Mutating a minibinder against a bacterial FMN-binding protein

The target is a bacterial FMN-binding protein related to pyridoxamine 5'-phosphate oxidase: MGRDFDPQIVLDQPLMIHLASFSNEGPRSSPLWFLYEEERVWLFGLTGDSFVQRLKKEPRCALSVVDFGLDMGKLLHVGVRGKAILYQVCPKRLERFVGKYLGKDKAMWNEWFVKQVVRPLDVMIEVQIDSIVAKNVSFFKTGPNLSDG

The starting design is a 72-residue minibinder: GYEDLTALELLKVILSFMIKKLAAGEFNEDSKEEVQRMFKINLKIMKREGGKATIEIKRYRNMIATAMLKIN

The two are predicted to dock like this:
Amino acid sequence: MGRDFDPQIVLDQPLMIHLASFSNEGPRSSPLWFLYEEERVWLFGLTGDSFVQRLKKEPRCALSVVDFGLDMGKLLHVGVRGKAILYQVCPKRLERFVGKYLGKDKAMWNEWFVKQVVRPLDVMIEVQIDSIVAKNVSFFKTGPNLSDG
Amino acid sequence: GYEDLTALELLKVILSFMIKKLAAGEFNEDSKEEVQRMFKINLKIMKREGGKATIEIKRYRNMIATAMLKIN
């Protein structure tokens, strides 16, 4: 039983990933940037971020990415279950992570995002994947074939 | 007018507007209403262009969403 598609098709897109993590008060969901490489999901954060502290205490987590477009009837879902390991930031991986969202040309990176979002990042998180699913639930009637453009 | 822009060009205008207001500490309800108005025009333009979200459109949508999340 294969996946409906190569998960990398979705995981390479500059989409939000939704992290499910444990807390004393039950599950939490956090929208984050992410990088998929080396068959791992990589997250970045601040040591003081609550999701970072939750993963430090309980590394079991789940991740979900949805590539959804009403305009094209596309609905692609990648789901991950795994375990988080915290590291010091690897500068090269951070650069690839930022490039995914701000564009490959570093000279064109928006300075506000660099200063406000990127520079404060001081924790890198490796999510080792225990299971991954890729489901194509695109609606035939609402997909590209039904769009006149 | 905004309707003369491409979908990507208008997303860049939206982001620039938001960032200027955020950097100045001036992002308020009037700012939110202007962003909403520009998004409505952006949807019209997207339809005119055939509705496909390119990688660059997704990048700008994500940057705008991220900036909105920074607003408390």
């Amino acid at each position: 039983m294969g996946r409906d598609f190569d998960p990398q098709i979705v995981l390479d897109q500059p989409l939000m990933i939704h992290l499910a993590s444990f807390s004393n008060e039950g599950p939490r969901s956090s929208p984050l940037w992410f990088l998929y490489e080396e068959e791992r999901v990589w997250l970045f954060g601040l040591t003081g971020d609550s999701f970072v502290q939750r993963l430090k205490k309980e590394p079991r987590c789940a991740l979900s990415v949805v590539d959804f477009g009403l305009d094209m009837g596309k609905l692609l879902h990648v789901g991950v279950r795994g375990k988080a390991i915290l590291y010091q930031v690897c500068p090269k991986r951070l650069e690839r992570f930022v490039g995914k969202y701000l564009g490959k040309d570093k000279a064109m990176w928006n300075e506000w995002f660099v200063k406000q979002v990127v520079r404060p990042l001081d924790v890198m998180i490796e999510v080792q994947i225990d299971s991954i699913v890729a489901k194509n639930v695109s609606f035939f009637k609402t997909g590209p074939n039904l769009s006149d453009g | 007018g905004y309707e003369d822009l491409t979908a990507l060009e208008l997303l860049k205008v939206i982001l620039s507007f938001m960032i200027k207001k955020l950097a100045a500490g001036e992002f308020n309800e009037d700012s939110k209403e202007e962003v909403q108005r520009m998004f409505k025009i952006n949807l019209k333009i997207m339809k005119r262009e055939g509705g496909k979200a390119t990688i660059e459109i997704k990048r700008y949508r994500n940057m705008i969403a991220t900036a909105m999340l920074k607003i408390n």

The target site combines aromatic residues (W33, Y101, W112, F113), other nonpolar ones (P14, L15, M16, L102) and a polar patch (Q13, D67, K74). The binder lays helix 3 across it, while helix 1 meets W112 and F113. Every structure and outcome here comes from prediction, not experiment. Each variant is compared with the baseline, the best design so far, and only improvements are carried forward.

1. Problem: What is the predicted binding outcome of K58R? Solution: No meaningful shift. In helix 3, arginine keeps lysine's salt bridge to target D67 and stays near the like-charged K74. It trades a hydrogen bond to target Q13 for packing on P14, apparently an even exchange.

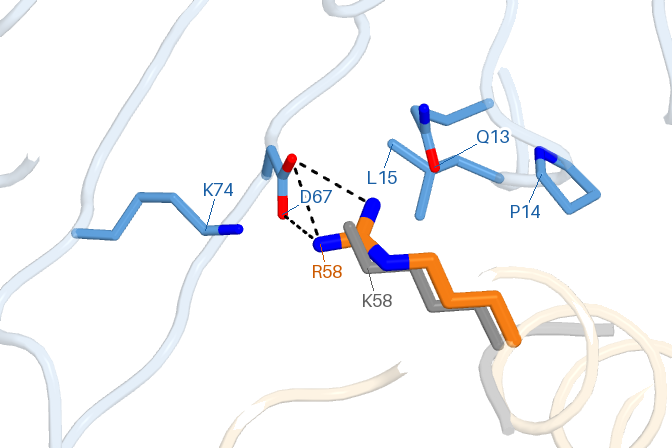
K58R is shown with the old side chain in gray, the new in orange, and target Q13, P14, D67 and K74 in blue. In every panel, a dashed line is a polar contact in that particular model; some don't hold up in repeat predictions, and the text doesn't count them.

2. Problem: Is A65R expected to enhance or reduce affinity? Solution: It is expected to reduce it. The helix 3 alanine only grazes target M16. The arginine variant has no reliably predicted placement, so a poor fit for its long, positive side chain is only an inference.

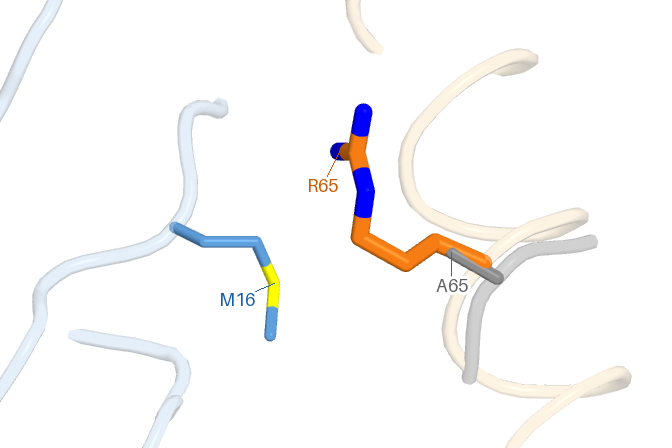
A65R is shown beside target M16.

3. Problem: If you try G50M, what do you anticipate for binding? Solution: A predicted decline. This loop glycine has no lasting contact with the target, and the variant's position is uncertain, so contacts offer no explanation. The loop may need glycine's backbone freedom.

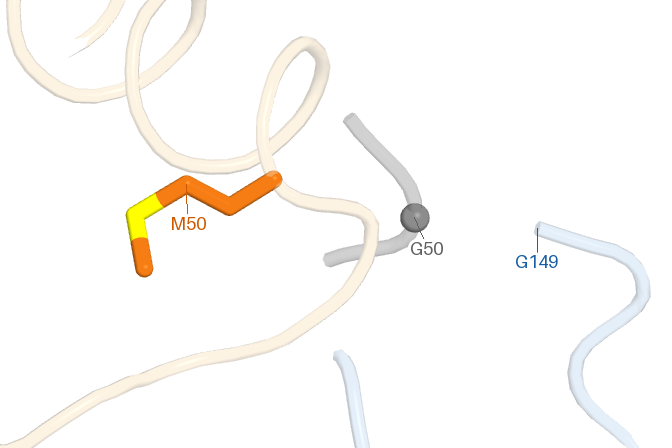
G50M is overlaid on the baseline's pose, with target G149.

4. Problem: Could L15A/I19L cost the binder some grip? Solution: Yes, the modelled grip loosens. In helix 1, binder L15 rests on target F113, and binder I19 on target W112. Shortening one and reshaping the other may weaken this cover over the rings, but the variant cannot be placed reliably, and neither mutation can be blamed alone.

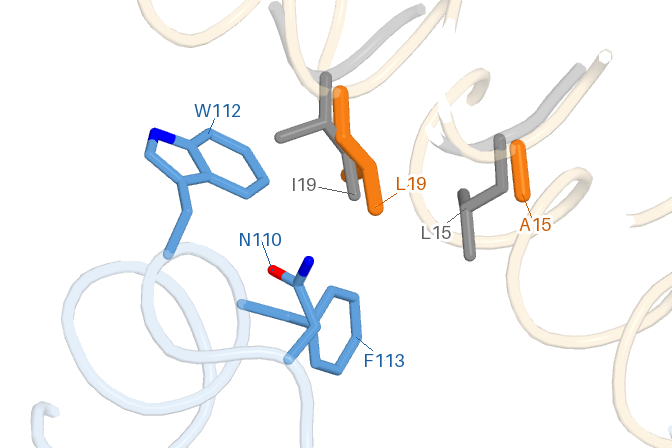
L15A/I19L is shown with target N110, W112 and F113.

5. Problem: Could R59K boost binding? Solution: No, it is predicted to reduce it. The helix 3 arginine lies against target P14, Y101 and G103 and hydrogen-bonds to the backbone of K100. Lysine's contacts are unresolved, but it keeps the charge, suggesting that arginine's reach and flat, hydrogen-bonding tip matter.

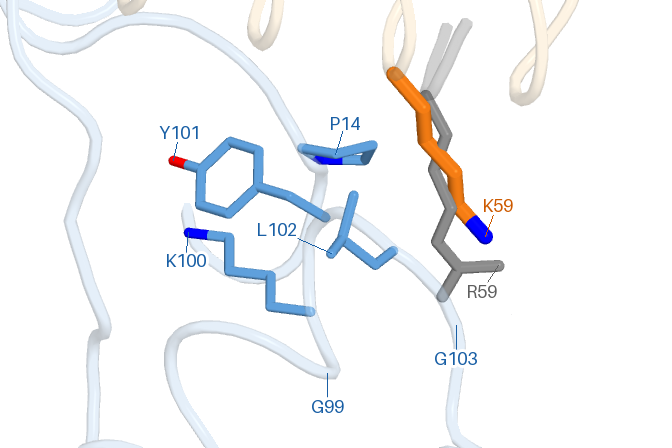
R59K is shown with target P14, K100, Y101 and G103.

6. Problem: What does M63R do to predicted binding? Solution: It lowers it. Methionine reaches from helix 3 to target L102 and F113. No dependable arrangement emerges for arginine, whose charge is probably costly to bury against these nonpolar groups.

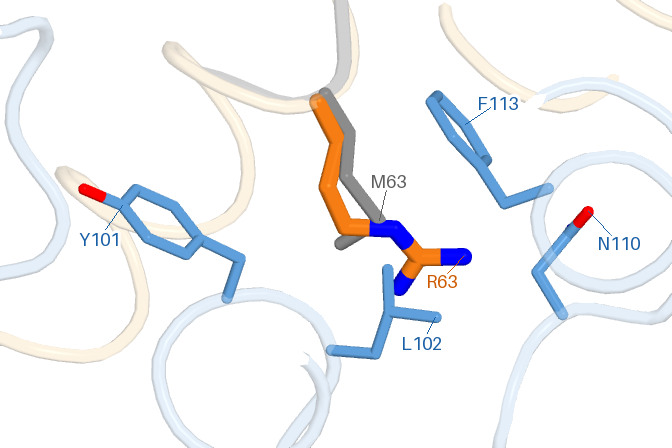
M63R is overlaid on the baseline's pose, with target Y101, L102 and F113.

7. Problem: Should we expect M63G to raise or lower affinity? Solution: It is expected to lower it. The variant's placement is again uncertain, but glycine has no side chain to offer target L102 and F113, and its flexibility may also destabilize helix 3.

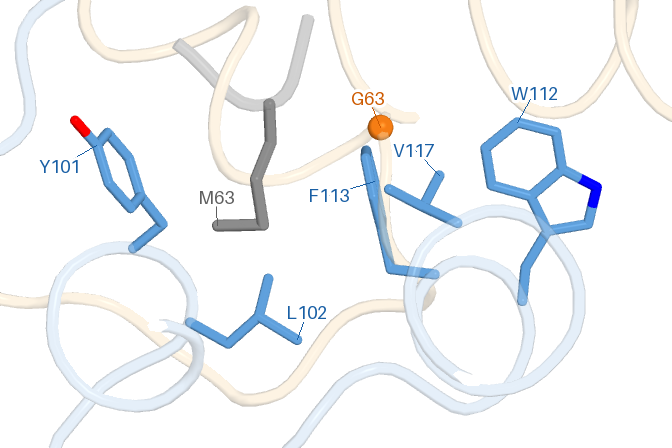
M63G is overlaid on the baseline's pose, with target L102, W112 and F113.

8. Problem: What would you anticipate from N62V? Solution: A large predicted improvement, and this variant becomes the baseline. The helix 3 asparagine packs against target W33 and Y101 and hydrogen-bonds to W33. Valine gives up that bond, keeps both rings as partners and adds target L15 and M16. This largely hydrophobic patch seems to prefer a nonpolar occupant to an amide that must shed water. Farther along the helix, binder K70 gains packing on target W112 and a hydrogen bond to the Q116 backbone.

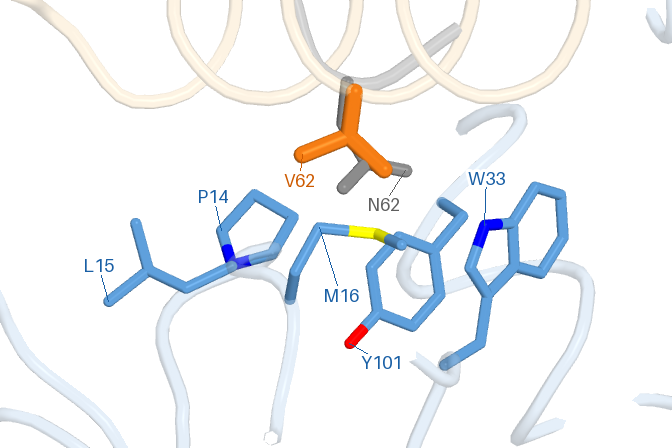
N62V is shown among target L15, M16, W33 and Y101.

9. Problem: Could K52H loosen the binder's hold? Solution: No, the predicted hold stays about the same. This loop lysine brushes target D71, and histidine brushes M72 instead. Binder I55 also picks up target Q13, with no evident benefit.

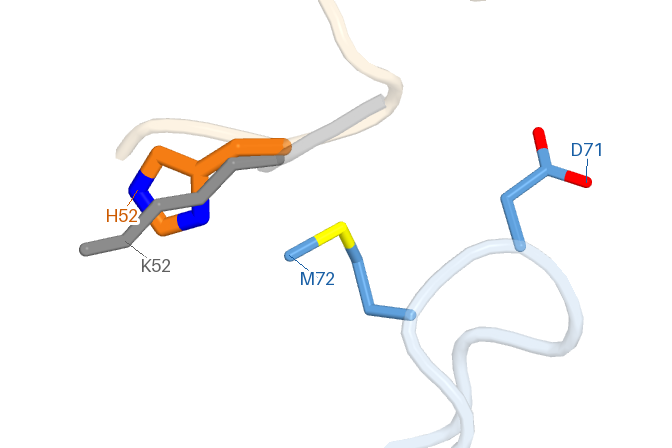
K52H is shown near target D71 and M72.

10. Problem: Could K58R strengthen binding now that the binder carries V62? Solution: No, computed binding stays level. Both side chains hydrogen-bond to target Q13, pair with D67 and sit near K74. Packing merely moves from target P14 to L15, so either positive residue appears to serve.

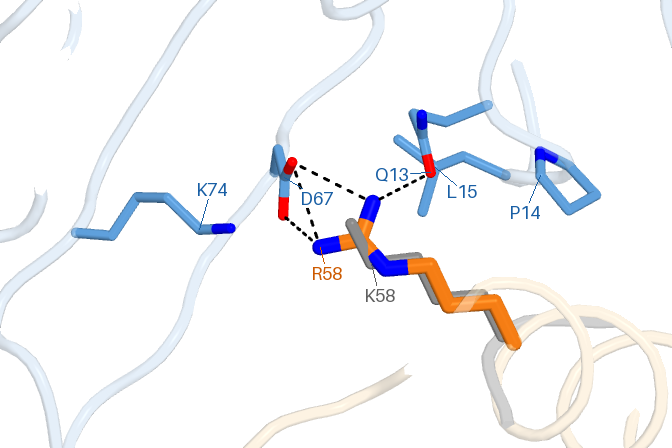
K58R is shown with target Q13, P14, L15, D67 and K74.

11. Problem: What is the binding outcome of A65E? Solution: A predicted improvement, which is carried forward. Alanine has no steady partner in this baseline, whereas glutamate lies against target M16, as binder V62 loses that contact. Its methylene groups may supply the packing while its charge stays in water. Since arginine fares worse here on the earlier baseline, shape or charge probably matters beyond added length, though no salt bridge appears.

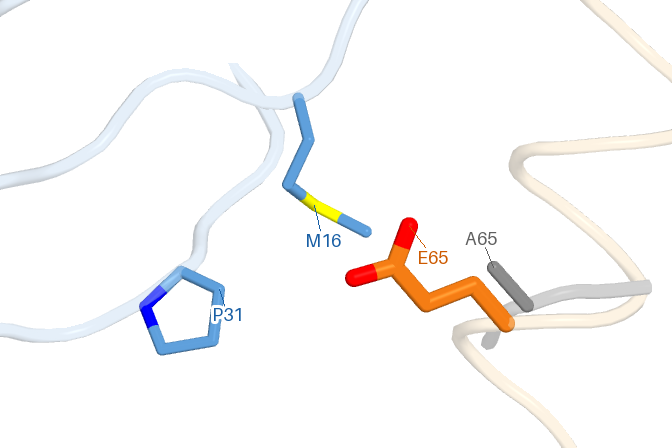
A65E is shown with target M16 and P31.

12. Problem: Is G51Y/K70V expected to enhance or reduce affinity? Solution: Neither, so the baseline stands. In the binder's loop, tyrosine turns glancing contacts with target L70 and D71 into packing. In helix 3, valine still meets target W112 but lacks lysine's hydrogen bond to the Q116 backbone. The effects could both be small, or they could cancel.

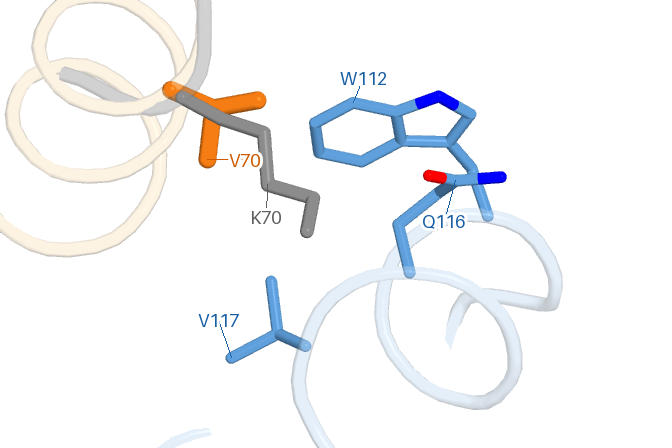
K70V is shown with target W112, Q116 and V117.

13. Problem: If you put T66Q into the binder, what should follow? Solution: A steep decline in predicted binding. The helix 3 threonine sits against target W33 and F113 and hydrogen-bonds to W33. Glutamine keeps the packing and adds target V117, while binder V62 regains target M16, but the hydrogen bond disappears. A compact side chain with a well-placed hydroxyl seems worth more here than extra contact.

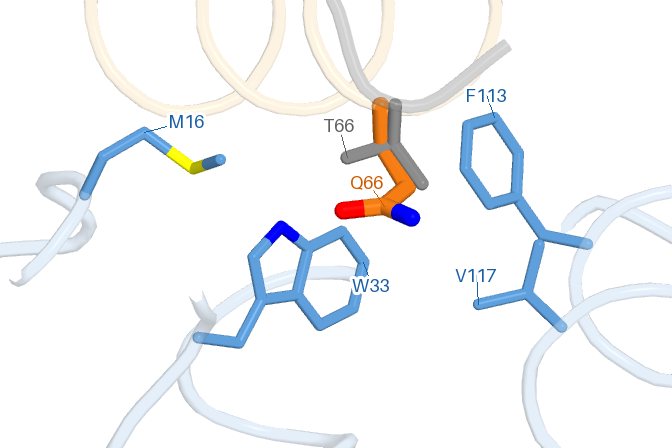
T66Q is shown among target M16, W33, F113 and V117.

14. Problem: Could L22Y/A23E cost some grip on the target? Solution: No, the modelled grip tightens, and both helix 1 mutations join the baseline. Tyrosine rests on target W112, as leucine does. Glutamate replaces an alanine with no stable contact, and both packs against W112 and hydrogen-bonds to it. Tryptophan offers a broad ring and an NH donor, so either mutation could help, and their contributions cannot be separated.

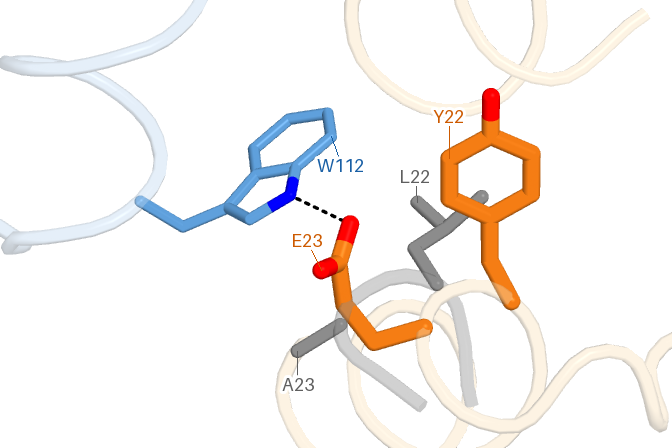
L22Y/A23E is shown beside target W112.

15. Problem: Could M63Y boost binding? Solution: No, it is predicted to weaken it. Tyrosine retains target L102 and F113, and adds packing and a backbone hydrogen bond with Y101. However, binder R59 loses its packing on target Y101 and G103. The rigid ring may crowd a neighbor that flexible methionine accommodates.

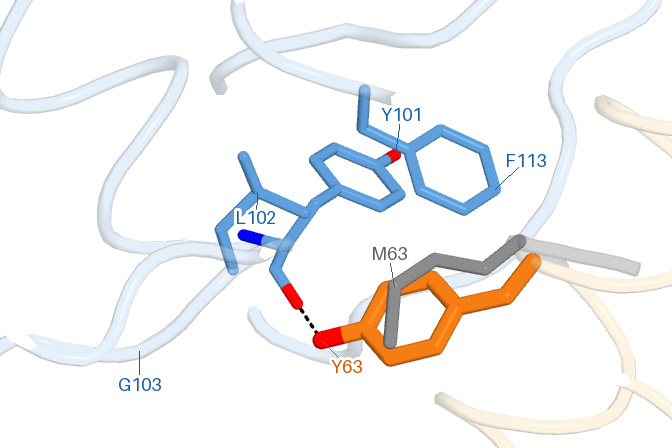
M63Y is shown with target Y101, L102, G103 and F113.

16. Problem: What happens to binding with K52R/K70N? Solution: A predicted reduction. At binder position 52, arginine skims the target much as lysine does. At 70, asparagine loses the packing on target W112 and Q116 and the backbone hydrogen bond, and only grazes W112 and V117. That loss is the likelier cause, although neither mutation is tested alone.

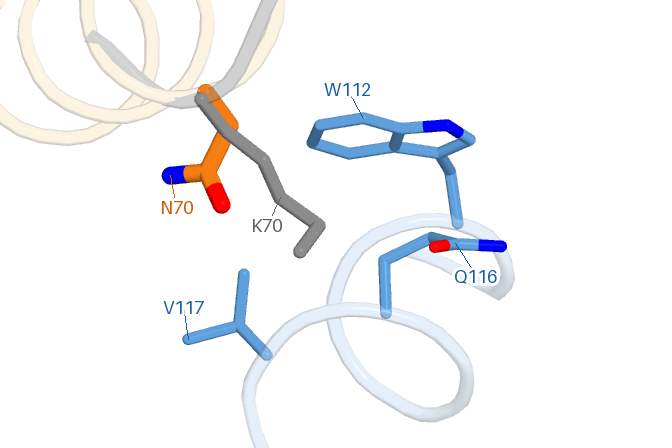
K70N is shown with target W112, Q116 and V117.

17. Problem: Is G51Y alone expected to raise or lower affinity? Solution: It is expected to do neither. Glycine lightly touches target D71 and M72, while tyrosine settles against L70 and D71, apparently to little effect. This hints that K70V is also roughly neutral in variant 12, though the baselines differ.

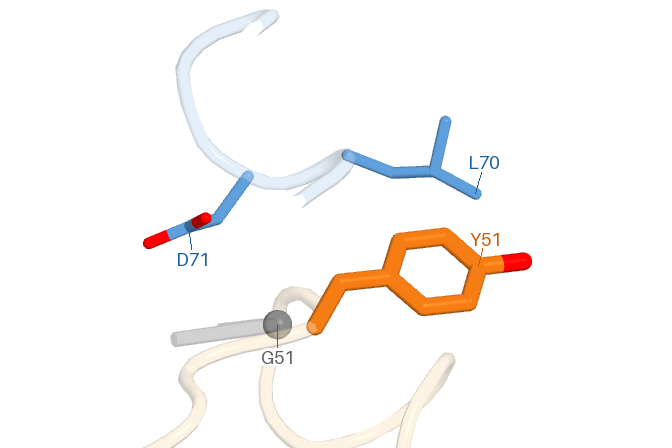
G51Y is shown beside target L70 and D71.

The best design overall is variant 14, which carries L22Y/A23E/N62V/A65E. It ranks far above the start and has a confidently predicted interface.

Its sequence is: GYEDLTALELLKVILSFMIKKYEAGEFNEDSKEEVQRMFKINLKIMKREGGKATIEIKRYRVMIETAMLKIN

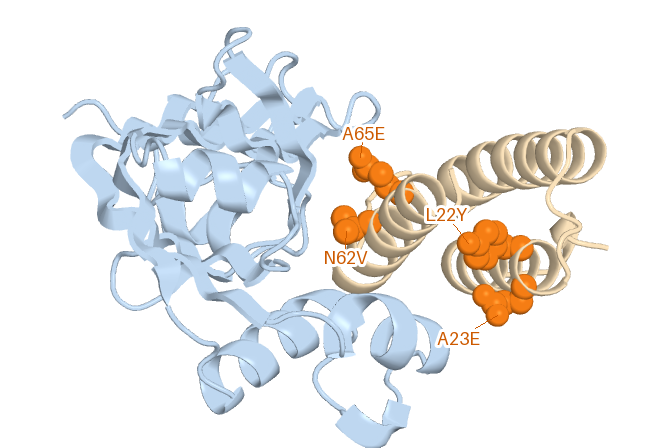
The final complex shows the target in pale blue and the binder in pale orange, with the L22Y/A23E/N62V/A65E side chains as orange spheres.

What does this target want from a binder? Along helix 3, the predictions favor a compact nonpolar valine at 62 against target L15, W33 and Y101, a flexible methionine at 63 against L102 and F113, and a threonine at 66 that hydrogen-bonds to W33. Around that core, they favor lysine or arginine at 58 for target D67, arginine at 59 for the K100 backbone, glutamate at 65 beside M16, and probably a side chain at 70 that packs on W112. In helix 1, they favor keeping binder L15 and I19 over target F113 and W112, with the Y22 and E23 pair also engaging W112.

The predictions argue against arginine, glycine or tyrosine at binder position 63, lysine at 59, arginine at 65, methionine at 50 and especially glutamine at 66. The loop mutations tried at 51 and 52 bring no gain, and added contacts appear to be a poor bargain when they disturb the packing of binder R59 or replace the hydrogen bond of T66.